Designing a minibinder against the ribosomal silencing factor RsfS

The target is RsfS, a bacterial protein that binds the large ribosomal subunit and keeps it from joining the small one. Its sequence is: MISKELADVVVDALHEMKGQSVVCIDVNKLTEITDYMVIVTGTSSTHLKALADEVITKVKEAGGRVNGMEGRMQAEWILVDLGGVVVHIMLAPVRALYNLEDLWNFASESESQEDKKAAAGAAGDEEK

The binder is a 63-residue minibinder with two helices, and it starts as: SNEHLLQLFRGLYRNARIIRERLVERLEAGEAGEEEEEIRRDIAALEKQMKMFAEIIKKLEAQ

Predicted structure:
Amino acid sequence: MISKELADVVVDALHEMKGQSVVCIDVNKLTEITDYMVIVTGTSSTHLKALADEVITKVKEAGGRVNGMEGRMQAEWILVDLGGVVVHIMLAPVRALYNLEDLWNFASESESQEDKKAAAGAAGDEEK
Amino acid sequence: SNEHLLQLFRGLYRNARIIRERLVERLEAGEAGEEEEEIRRDIAALEKQMKMFAEIIKKLEAQ
Repeated sequence: MISKELADVVVDALHEMKGQSVVCIDVNKLTEITDYMVIVTGTSSTHLKALADEVITKVKEAGGRVNGMEGRMQAEWILVDLGGVVVHIMLAPVRALYNLEDLWNFASESESQEDKKAAAGAAGDEEK
Repeated sequence: SNEHLLQLFRGLYRNARIIRERLVERLEAGEAGEEEEEIRRDIAALEKQMKMFAEIIKKLEAQ
């Protein structure tokens, strides 16, 4: 299974389990460790475990291998190593994420900051 | 864009550091219990990811 197909399986699994702010980044030219990095936020430790379990299930069903998983017991940050894809499943550190995203009008979802600066002022209280 | 990716990886680095520090505090306080070995593995994994994030940040800053 090529890394892009593996990343697509992962992204779909995360969306099915209601993962928040799913991001898939081609990191092939940025690091030698993997080809794609997939990042998702969960709302609770139980949600993180469910996201990780769904990723593993769907990857195995698609014929992929799971090389390892770390952090599931603590469930604040779960790392799933699929080889060509590394999946980071984390609780939002509410304060840190909030500060960065409020400065950039995060409340209109995960839109690009460059796209939004022309629109300036996503209105009002911008909780997602 | 590089600015959006920088913001993301800087946030990831900060989050990993916070979680790692919390796990280290548990070990130093003797509060790990039966989970000590798993906590040490989790700390090592976070340290590895922090190094990767830092390398990505440096590469993006050079562009």

The site on RsfS is a largely hydrophobic stretch of strands bearing I25, M37, I39, W77, L79, H88 and M90. Loops flank it, with L30, T31 and I33 in one and M73, Q74 and E76 in another. All structures and binding outcomes here are computed predictions, and none is measured in an experiment.

In the starting design, the binder's first helix lays L5, L8, F9 and L12 over the strands and surrounds target W77 with N15, A16 and I19. The second helix adds L46, Q49, M52 and F53 and continues past target L30. Each mutant is made from, and compared with, the best design so far, called the reference.

What happens with I19L, in the binder's first helix?

Prediction: The change is predicted to be neutral, and the reference stays. Isoleucine rests on target W77, and leucine keeps that contact while also reaching E76. The binder shifts and its R14 meets target W104, but these additions bring no clear benefit.

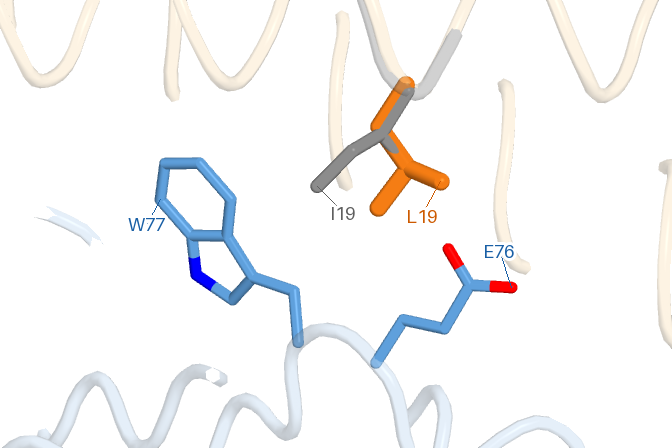
I19L beside target E76 and W77, with the old binder laid onto the new pose, the old side chain gray, the new one orange and target residues blue. Throughout, dashed lines are the polar contacts of just the one model drawn; the text counts only contacts that most of the models share.

How does F9V, earlier in the same helix, fare?

Prediction: Predicted binding is reduced. Phenylalanine lies against target I25 and M37, whereas the valine mutant has no reliable placement on the target. Valine is also hydrophobic, but it is probably too short to cover this patch, and it is less suited to a helix.

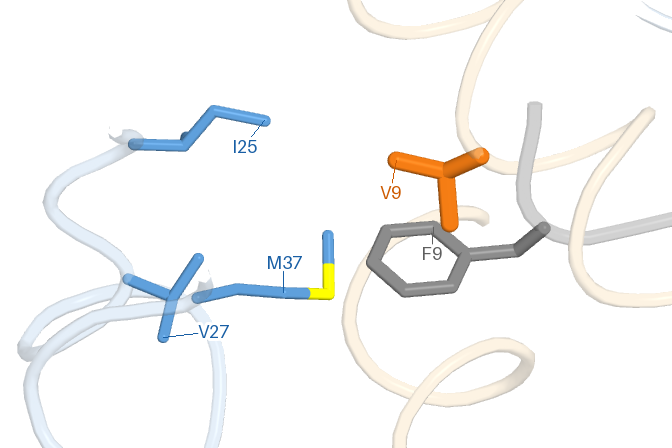
F9V with target I25, V27 and M37.

What does F53I do in the second helix?

Prediction: It is predicted to weaken binding greatly. The ring of F53 spans target M37, W77 and H88 in the middle of the site, and with isoleucine no convincing complex forms. A branched aliphatic group likely cannot replace the reach and flat face of the ring.

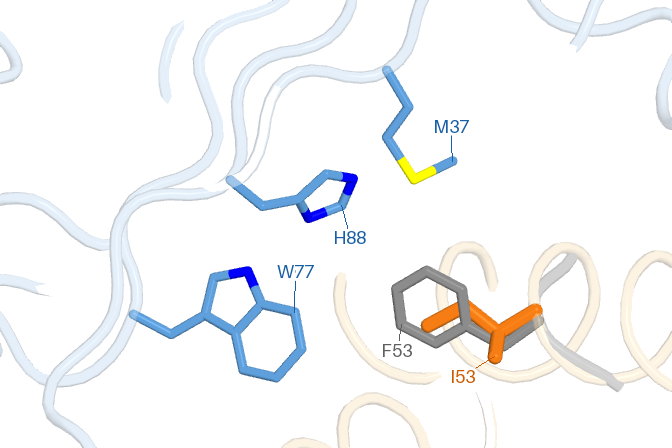
F53I laid onto the reference pose, with target M37, W77 and H88.

What if binder position 9 takes a charge, as in F9E?

Prediction: This mutant is a far poorer predicted binder. The packing on target I25 and M37 gives way to an uncertain pose. Burying a carboxylate against nonpolar side chains is costly, which may be why glutamate does even worse than valine.

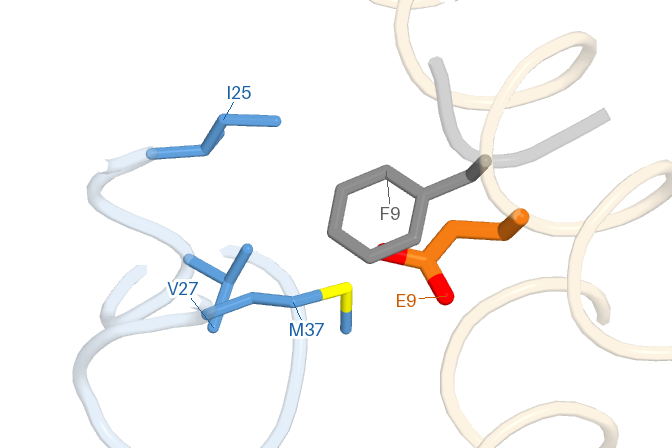
F9E with target I25, V27 and M37.

What is the effect of A16F, midway along the first helix?

Prediction: The change is predicted to be deleterious. Alanine sits directly against target W77, and the mutant cannot be placed with confidence. The small methyl group presumably lets the helix approach the tryptophan closely, leaving little room for another ring.

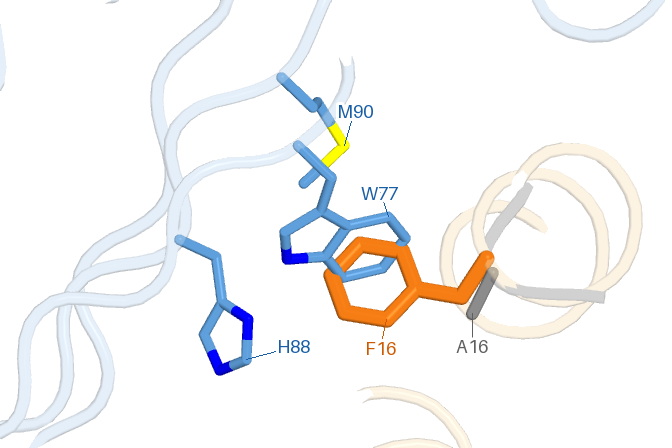
A16F laid onto the reference pose, with target W77, H88 and M90.

How does the binder respond to L5K, near the start of that helix?

Prediction: L5K is predicted to weaken binding. Leucine covers target I25, and with lysine no dependable pose emerges. Trading a branched hydrocarbon for a flexible, charged chain plausibly spoils this nonpolar contact.

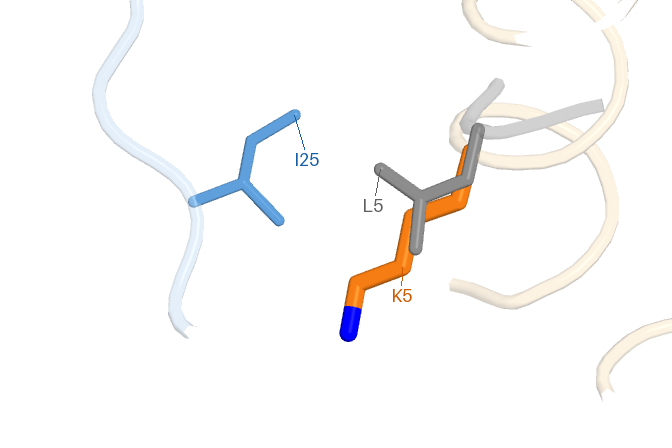
L5K with target I25.

What about S1K, at the binder's amino terminus?

Prediction: Predicted binding is reduced. The serine has no lasting contact with the target, yet the mutant's placement becomes uncertain. The contacts do not explain this result.

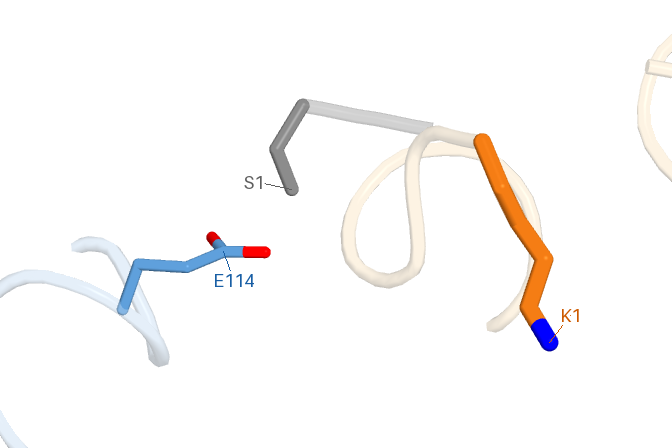
S1K laid onto the reference pose, with target E114.

What follows from Q7R in the first helix?

Prediction: The mutant is a poorer predicted binder. Q7 has no steady target partner, and the arginine version lacks a well-defined pose, so no particular contact accounts for the loss. Like L5K and S1K, it adds positive charge near the start of the helix, which may be a shared liability.

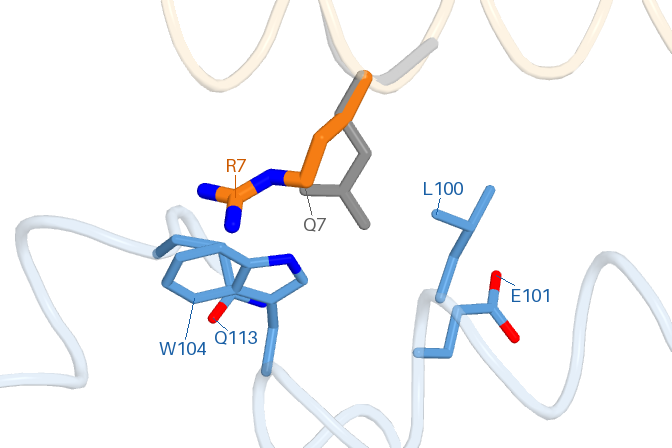
Q7R laid onto the reference pose, with target L100, E101, W104 and Q113.

How does H4E, in the same region, compare?

Prediction: Predicted binding is improved, and this mutant becomes the reference. The pose shifts, but neither histidine nor glutamate steadily touches the target, so the effect seems indirect. Negative charge near a helix's amino end generally stabilizes it, which is one possible explanation.

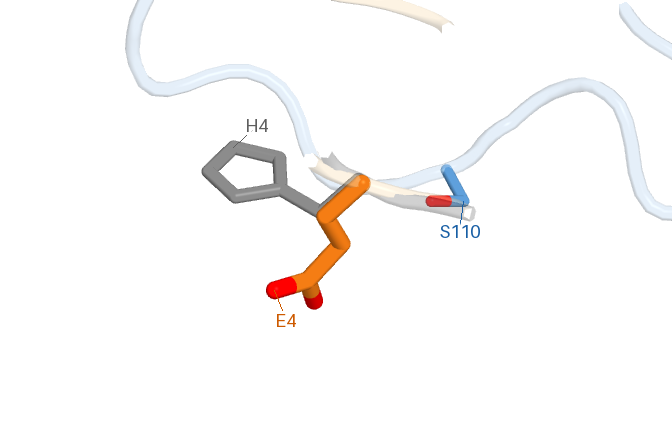
H4E with target S110, the old binder laid onto the new pose.

With E4 in place, what does L23N do late in the first helix?

Prediction: It is predicted to be tolerated, without a gain, and is not kept. Leucine only grazes target Q74 in the reference, and asparagine does the same. The binder moves, bringing its L8 against target I39. So marginal a position appears not to need a hydrophobic side chain.

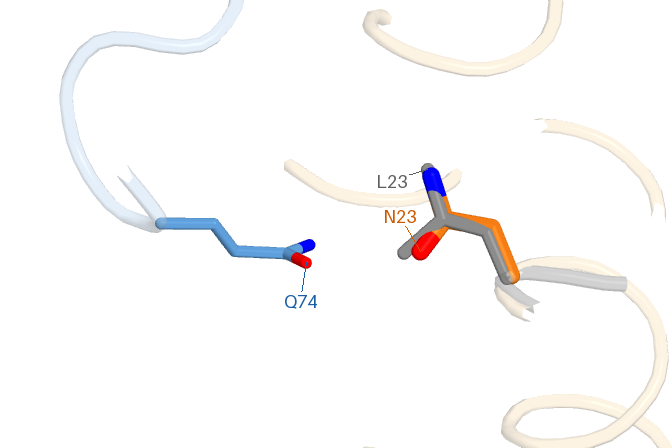
L23N with target Q74, the old binder laid onto the new pose.

What comes of L12R, also in the first helix?

Prediction: The change is predicted to be severely damaging. Leucine nestles against target I39 and M90, while the arginine mutant finds no credible bound arrangement. These nonpolar partners probably offer nothing to compensate for burying a long, charged side chain.

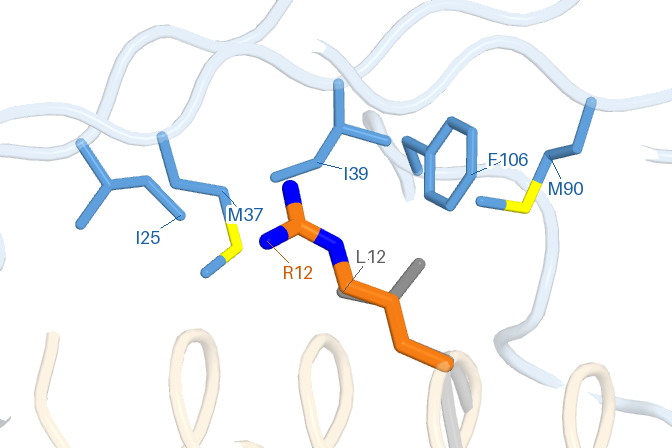
L12R laid onto the reference pose, with target I25, M37, I39, M90 and F106.

How does L46F, in the second helix, turn out?

Prediction: It is predicted to strengthen binding, and it joins H4E in the reference. Leucine touches target W77, whereas phenylalanine reaches both W77 and L79, suggesting that the larger ring fills spare hydrophobic space. As the pose adjusts, binder L8 takes over target I39 from L12. Binder D42 also loses its close approach to target E70, which may ease repulsion between the two acids.

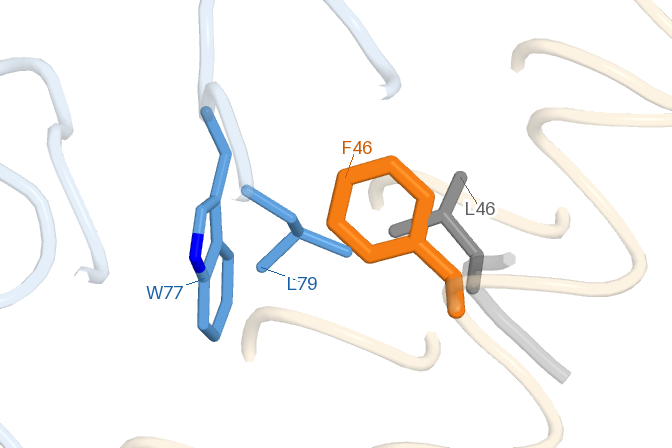
L46F with target W77 and L79.

What happens one position earlier, with A45V?

Prediction: Predicted binding is sharply reduced. Valine contacts target E70 just as alanine does, but its neighbours suffer. Binder D42 loses its hydrogen bond to the backbone of target G71 and is again close to E70, while F46 loses target L79. The extra bulk seems to keep this part of the helix from seating properly.

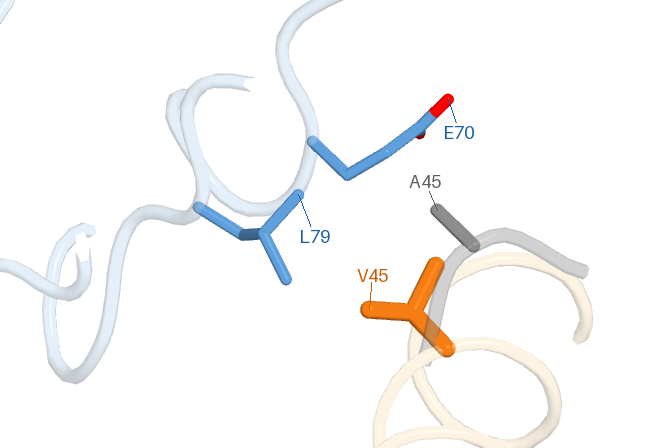
A45V with target E70 and L79.

What does L5I do, back in the first helix?

Prediction: Predicted binding is essentially unchanged, so L5 stays. Isoleucine does not hold leucine's contact with target I25, which implies that the contact is dispensable in this reference. The earlier loss with lysine may therefore owe more to its charge than to missing packing.

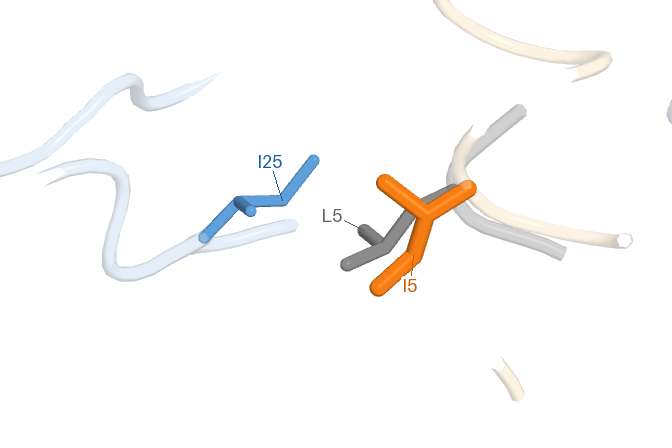
L5I with target I25.

What is the result of N15A, in the middle of that helix?

Prediction: The change is predicted to be beneficial and is carried forward. Asparagine lies against target W77, and alanine keeps that partner while adding L97 and Y98. Binder L12 gains target Y98 and binder I18 gains L97, although L8 leaves target I39 and L12 leaves M90. A small, nonpolar, helix-favoring residue may let the binder settle closer to the target's surface around Y98.

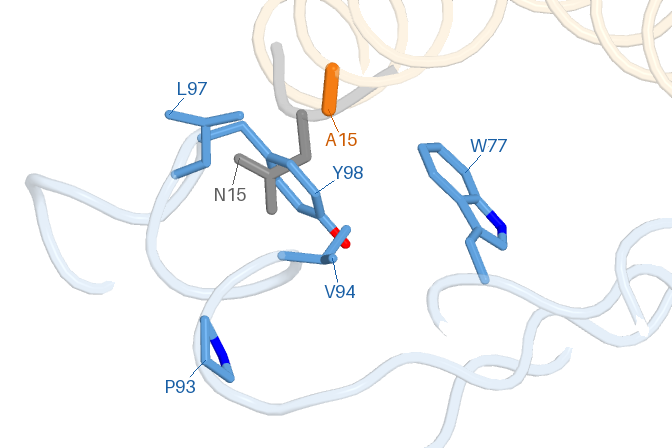
N15A with target W77, P93, V94, L97 and Y98.

How does M52A, in the second helix, fare?

Prediction: The mutant is a better predicted binder and becomes the reference. Methionine touches target T31 and I33, and alanine retains only I33. Elsewhere, however, binder F9 regains target I25, L12 regains M90 and K48 meets I33. Removing a long side chain beside this loop likely lets the rest of the interface fit more closely.

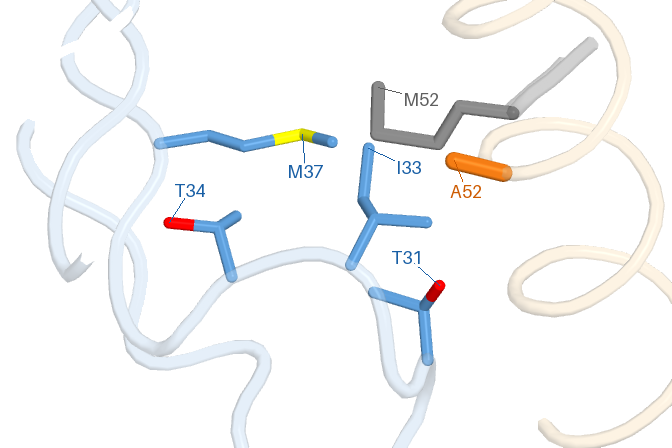
M52A with target T31, I33, T34 and M37.

The best design overall carries H4E, N15A, L46F and M52A. It is a far better predicted binder than the starting design, and its interface is modelled with confidence. Its sequence is: SNEELLQLFRGLYRAARIIRERLVERLEAGEAGEEEEEIRRDIAAFEKQMKAFAEIIKKLEAQ

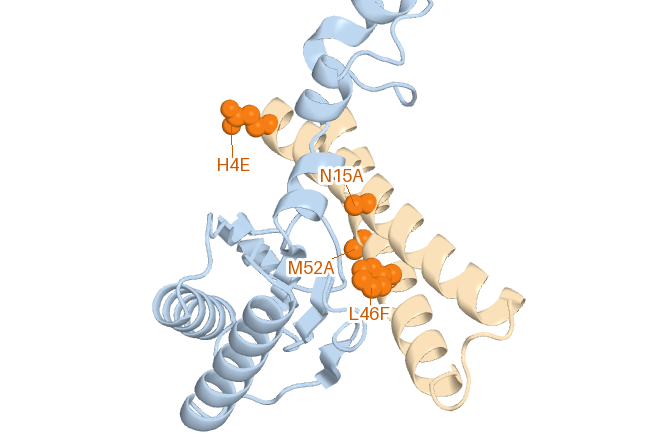
The final complex, with RsfS pale blue, the binder pale orange and the side chains that differ from the start as orange spheres.

Against RsfS, the predictions favor a hydrophobic binder face centred on target W77 and the neighbouring strands. Aromatic rings suit binder position 9 over target I25 and M37, position 46 over W77 and L79, and position 53 over M37, W77 and H88, while leucine suits position 12 beside M90. Among these large side chains, alanine is favored at 15, 16, 45 and 52, where the helices appear to need a close approach.

Polar contacts complete the final model. Binder R22 and K48 form salt bridges with target E76 and D81, and binder D42, Q49 and E55 make hydrogen bonds to the target's G71 backbone, H88 and T31, respectively, though no mutant tests these binder residues directly. Positions 19 and 23 accept the substitutions tried, and glutamate is preferred to histidine at 4. The predictions argue against charge at 9 or 12, smaller aliphatic replacements for F9 or F53, added bulk at 16 or 45, and extra positive charge near the binder's amino terminus.